An antibody Fv against a leucine rich repeat variant from Serratia

The surface we are covering is largely helical, with short loops between the helices, and it mixes exposed aromatic rings with charged side chains. It belongs to a leucine rich repeat variant from Serratia, possibly one domain of the full protein. Every structure and binding effect here, however plausible, is computed rather than measured.

The target sequence is: MINSAKEFITLRESDNPDDYHRAIHEDIHADVWDDVIDNHPDMKVWIIANKNVPLRILKKLVNDQNKDVRFSIAMKRKLDFDLFDKLASDEDYSVRLCIARNKKVPTEILKKLSNDHEETIREVANQKLGN

The starting antibody is: VH: QVQLQESGPGLVAPSQSLSITCTVSGFYLTDDTLNWVRQPPGKGLEWLGMIMDDGFTNYNSALKSRLSISKDNSKSQVFLKMNSLHTDDTARYYCARETSSPRTYWGQGTTLTVSS VL: DIVLTQSPASLSASVGETVTITCRASGNAHNQTAWYQQKQGKSPQLLVYSASKLADGVPSRFSGSGSGTQYSLKINSLQPEDFGSYYCQHRSLPPATFGGGTKLEIK

Numbering runs sequentially along each chain. Binder residues are marked heavy or light, and all others are the target's. At the start, heavy CDR1 lies over target Pro17 to His25, heavy CDR3 reaches Glu13, Asp15 and Trp46, and heavy CDR2 and light CDR3 meet at Phe71. Each mutant is built on the working design, the best so far, and compared with it.

With heavy Thr99Val/Arg103Lys and light His30Leu, the binder is predicted to bind more tightly. Heavy Val99 brushes target Tyr20 and Trp46, where threonine had no steady contact, and heavy Lys103 preserves the salt bridge to Asp15. Light Leu30 trades a hydrogen bond to the Gln65 backbone for packing against Gln65 and Asn66, while light Gln32 and Leu93 gain contacts with Asp68. Closer packing may explain the gain, though we cannot divide the credit. All three replacements enter the working design.

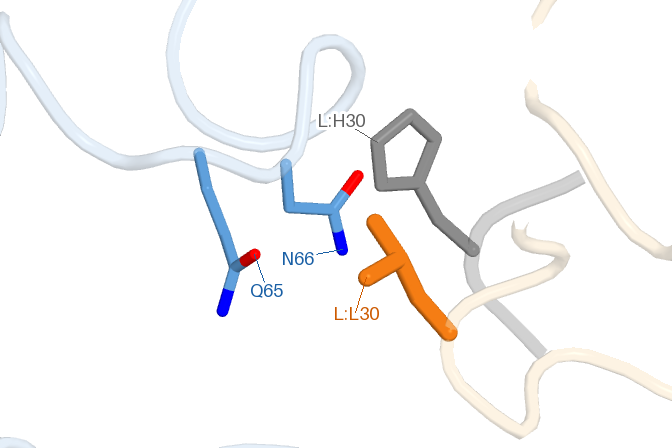
Light His30Leu beside target Gln65 and Asn66, with the old side chain gray, the new one orange and the target's residues blue. Dashes in these pictures mark polar contacts in a single prediction; the text follows the consensus of the predictions, so the two can differ.

Heavy Phe56Ile/Thr57Ile/Ser101Thr renders the binder far less sticky in the prediction. Heavy Phe56, in CDR2, rests against target Phe71, Met75, Cys98 and Arg101, the backbone of heavy Thr57 bonds to Arg101, and heavy Ser101 grazes Glu13. The mutant has no reliable pose, so we can only suspect that isoleucine is a poor substitute for a broad ring.

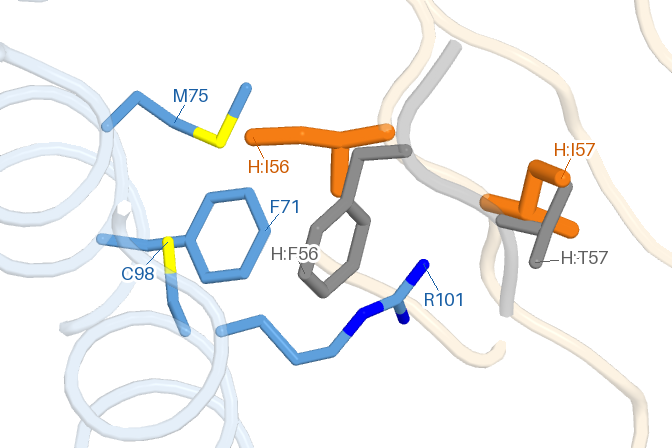
Heavy Phe56Ile/Thr57Ile laid onto the earlier pose, near target Phe71, Met75, Cys98 and Arg101.

The change of heavy Lys103Tyr with light Ser92Ala/Pro94Val is expected to hurt binding badly. Tyrosine cannot form the salt bridge to target Asp15, and alanine lacks the hydroxyl that bonded to Lys67 and Asp68. The binder sits differently, and light Val94 retains none of proline's contacts with Lys67, Phe71 and Ser94. Losing anchors on both chains probably lets it move.

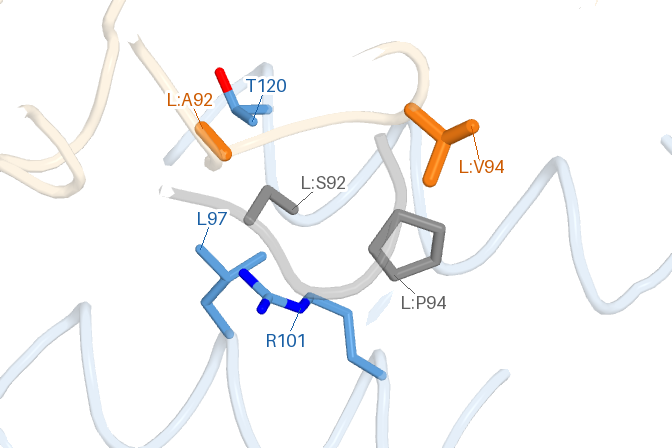
Light Ser92Ala/Pro94Val with the binders superimposed, near target Leu97, Arg101 and Thr120.

For heavy Ser100Pro alone, the computed call is neutral. This CDR3 position loses its hydrogen bond to target Trp46, but proline packs against both Trp46 and Arg12. The exchange seems about even, and we keep serine.

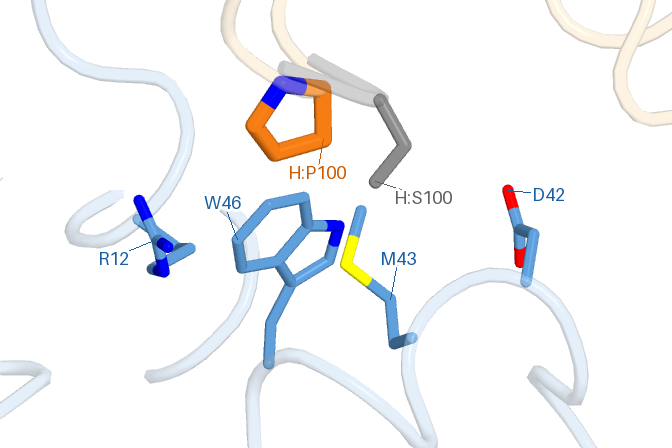
Heavy Ser100Pro among target Arg12, Asp42, Met43 and Trp46.

Against the working design, heavy Gly26Gln/Ser101Asp with light Leu93Asp is predicted to leave a poorer binder. Heavy position 26 stays marginal, and the new aspartates form salt bridges, heavy Asp101 with target Arg12 and light Asp93 with Arg101. But the pose shifts, leucine's packing on Asp68 and Phe71 is gone, and heavy Phe56 leaves Phe71, Met75 and Arg101. The new charge pairs apparently cannot repay that lost packing.

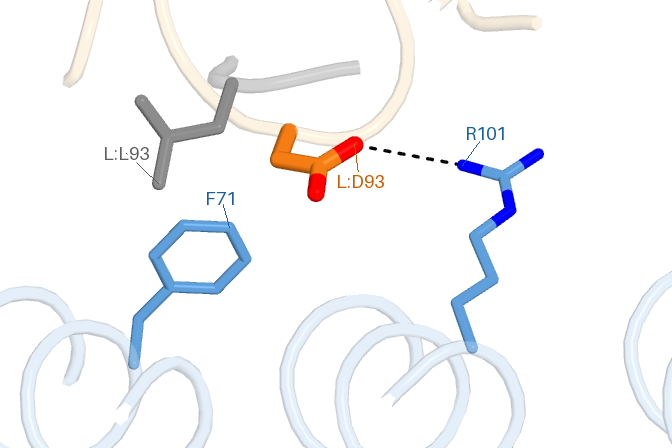
Light Leu93Asp with the binders superimposed, near target Phe71 and Arg101.

According to the prediction, heavy Asp31Asn/Thr57Val/Asn58Leu binds far worse. Heavy Asp31 nestles against target Tyr20, His21 and Ile24 and hydrogen bonds to His21 and His25, which may prefer a carboxylate to an amide. Heavy Asn58 has no steady contact to lose, but heavy Thr57 is replaced again, and without a trustworthy pose the cause stays open.

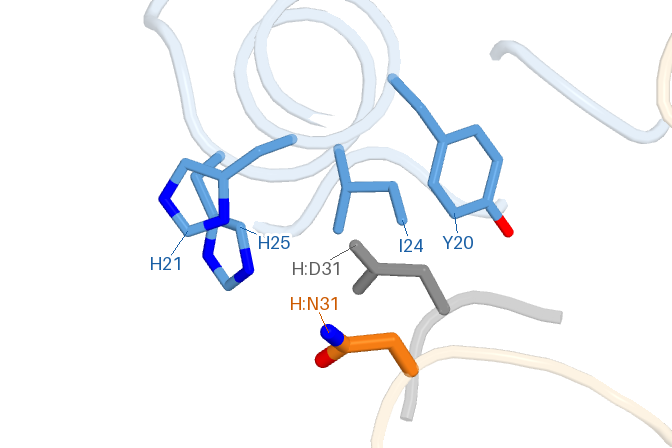
Heavy Asp31Asn beside target Tyr20, His21, Ile24 and His25.

With light Pro94Leu, the modelled binder holds the target more tightly. Leucine keeps this CDR3 position's backbone hydrogen bond to target Lys67 and its packing on Phe71 and Ser94, and adds packing against Lys67. Light Ser92 loses its own bond to Lys67, but the longer nonpolar side chain seems to more than compensate. The gain belongs to this one replacement, and we carry it forward.

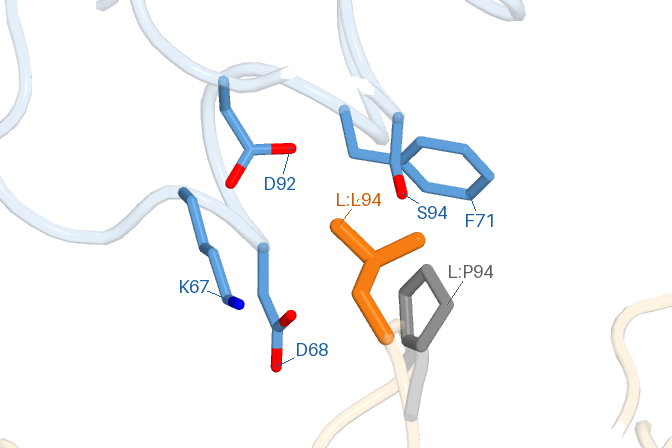
Light Pro94Leu among target Lys67, Asp68, Phe71, Asp92 and Ser94.

Heavy Thr57Val/Tyr105Phe with light Arg91Tyr makes the binder much less sticky, by prediction. Phenylalanine lacks the hydroxyl that heavy Tyr105 offers target Asp15, and light position 91 loses a positive charge near Asp68. Heavy Thr57 now only skims Arg101, yet this is the third mutant replacing it that finds no dependable pose. Its contacts do not explain that pattern.

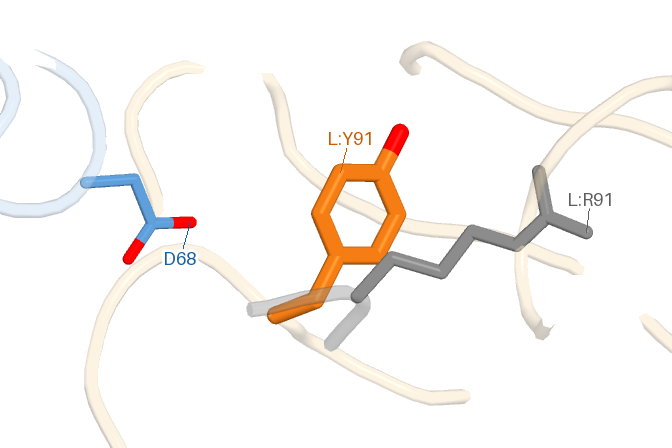
Light Arg91Tyr laid onto the earlier pose, near target Asp68.

The change of heavy Asp53Ala/Ser101Pro with light Ser92Ile is predicted to hurt binding. Heavy position 53 loses a faint contact with target Lys51, and heavy position 101 loosens from Glu13. Isoleucine cannot make serine's hydrogen bond to Asp68. As the pose shifts, light Gln32 lets go of Asn66 and Asp68, and heavy Ser100 loses its bond to Trp46, so a disrupted polar network is a likely cause.

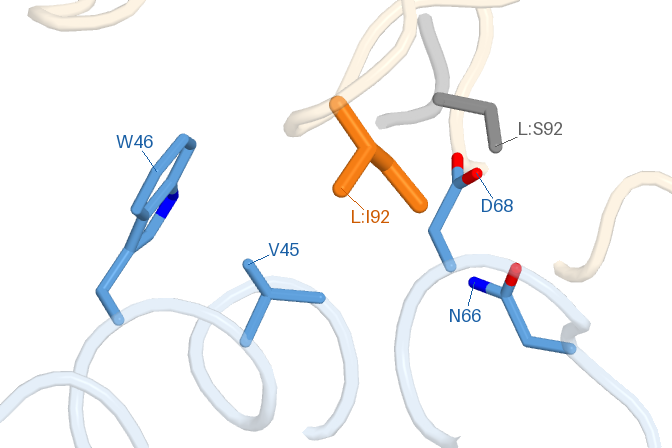
Light Ser92Ile with the binders superimposed, near target Val45, Trp46, Asn66 and Asp68.

Heavy Ser100Thr comes out neutral for predicted binding. Threonine keeps the hydrogen bond and packing with target Trp46 and drops a bond to Arg12, apparently at little cost. Serine stays.

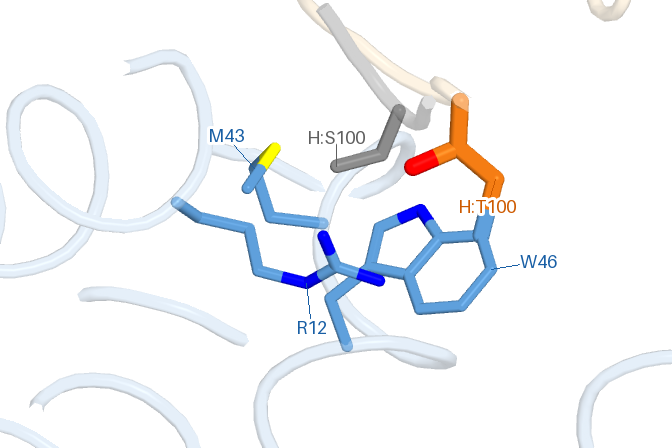
Heavy Ser100Thr beside target Arg12, Met43 and Trp46.

Heavy Tyr28Thr/Ser100Val/Pro102Tyr is expected to leave a much poorer binder. It removes a CDR1 ring that lies on target Pro17 and His21 and bonds to Asp18, takes the hydroxyl away from Arg12 and Trp46, and puts a bulky ring where proline meets Glu13. Crowding in heavy CDR3 is conceivable, but there is no credible pose to check.

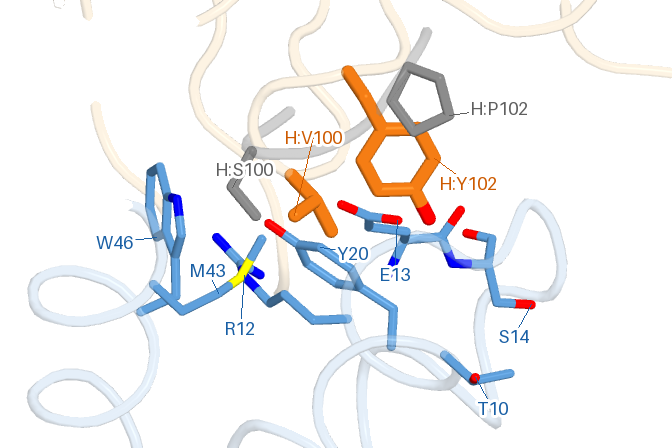
Heavy Ser100Val/Pro102Tyr laid onto the earlier pose, near target Thr10, Arg12, Glu13, Ser14, Tyr20, Met43 and Trp46.

The prediction has heavy Ser100Asn with light Leu30Lys/Ser92Ala binding far worse than the working design. Heavy Asn100 still lies on target Trp46 but bonds to the Asp42 backbone instead, and light Lys30 packs much as leucine did. Light Ala92 loses the bond to Asp68, while light Leu93 slips off Phe71 and light Leu94 off Lys67. Every mutant lacking light Ser92 has fared worse, suggesting that it steadies this loop, though it is never replaced alone.

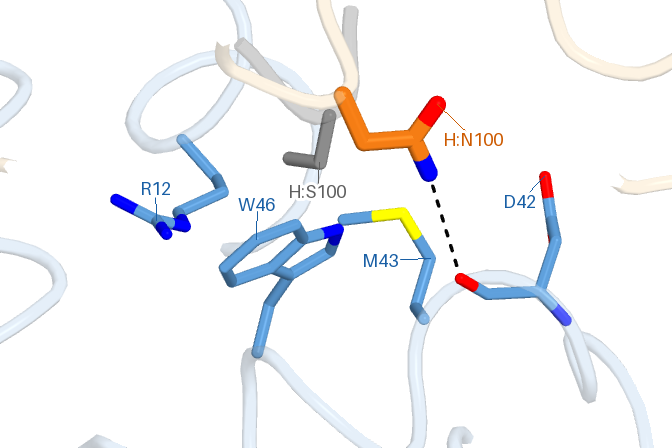
Heavy Ser100Asn among target Arg12, Asp42, Met43 and Trp46.

With heavy Tyr28Asn/Ser101Ala and light Leu30Tyr, the modelled binder holds on about as tightly. Heavy Asn28 gives up all of tyrosine's contacts, and heavy Ala101 still touches target Glu13. Light Tyr30 adds a bond to the Gln65 backbone, light Lys53 pairs with Glu13, and light Leu93 reaches Val45. Gains may be offsetting losses, and the working design stands.

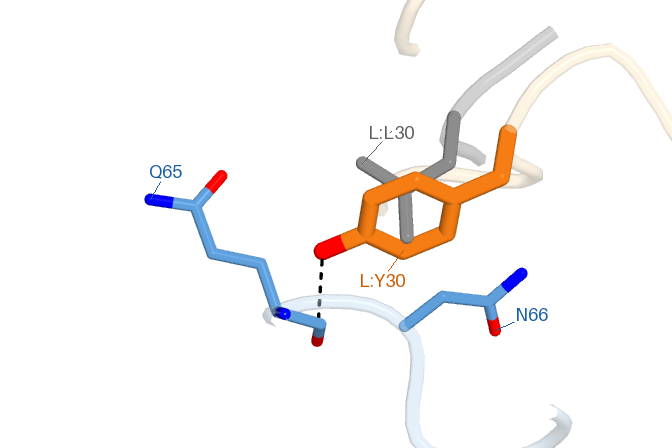
Light Leu30Tyr beside target Gln65 and Asn66.

Heavy Thr30Ser/Phe56Trp/Pro102Ala renders the binder stickier in the prediction. Heavy position 30 makes no steady contact either way. Heavy Trp56 covers target Phe71, Cys98 and Arg101, though no longer Met75, and heavy Ala102 stays against Glu13. Heavy Ser100 loses its bond to Trp46 but packs on Arg12, and heavy Lys103 gains a bond to the Glu13 backbone. A broader ring or a more flexible CDR3 could be responsible. We keep all three.

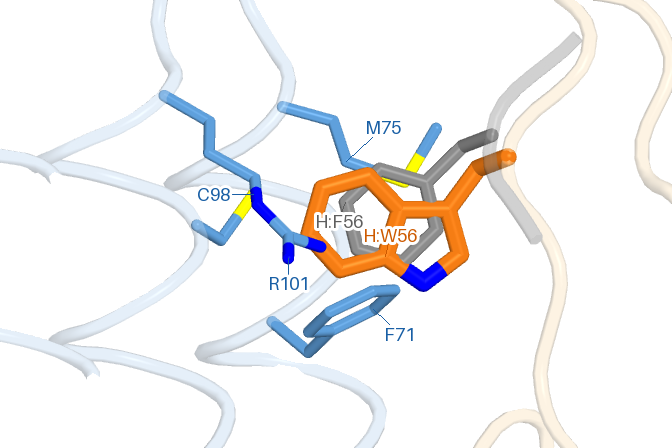
Heavy Phe56Trp beside target Phe71, Met75, Cys98 and Arg101.

That gives us the best design overall, with a confidently modelled interface and far better predicted binding than the start. It carries heavy Thr30Ser/Phe56Trp/Thr99Val/Pro102Ala/Arg103Lys and light His30Leu/Pro94Leu.

Its sequence is: VH: QVQLQESGPGLVAPSQSLSITCTVSGFYLSDDTLNWVRQPPGKGLEWLGMIMDDGWTNYNSALKSRLSISKDNSKSQVFLKMNSLHTDDTARYYCAREVSSAKTYWGQGTTLTVSS VL: DIVLTQSPASLSASVGETVTITCRASGNALNQTAWYQQKQGKSPQLLVYSASKLADGVPSRFSGSGSGTQYSLKINSLQPEDFGSYYCQHRSLLPATFGGGTKLEIK

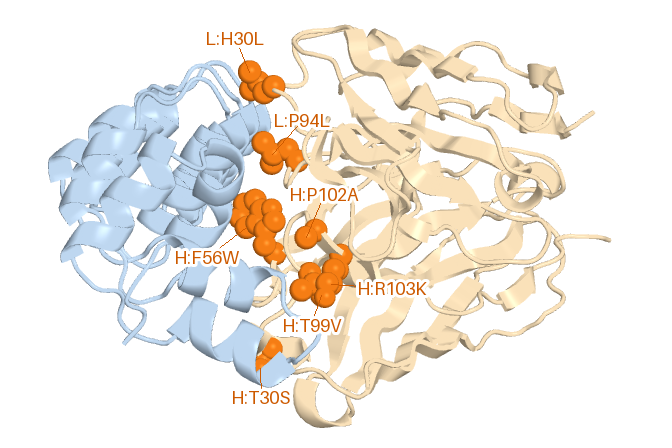
The final complex, with the target pale blue, the binder pale orange and side chains that differ from the start as orange spheres.

So what does this target want? The predictions favor nonpolar cover around its Phe71, from an aromatic ring at heavy 56 and leucines at light 93 and 94. Around that, they favor matched polar partners: a positive charge at heavy 103 and tyrosine at heavy 105 for Asp15, aspartate at heavy 31 for His21 and His25, and light Ser92 and Gln32 for Asp68. Heavy 100 accepts serine, threonine or proline against Trp46, and alanine or proline suits heavy 102 beside Glu13. The cautions all come from combined replacements and so are less certain: avoid trading the Phe71 packing for salt bridges, stripping the polar partners from Asp15 or Asp68, or replacing heavy Thr57 with a nonpolar residue.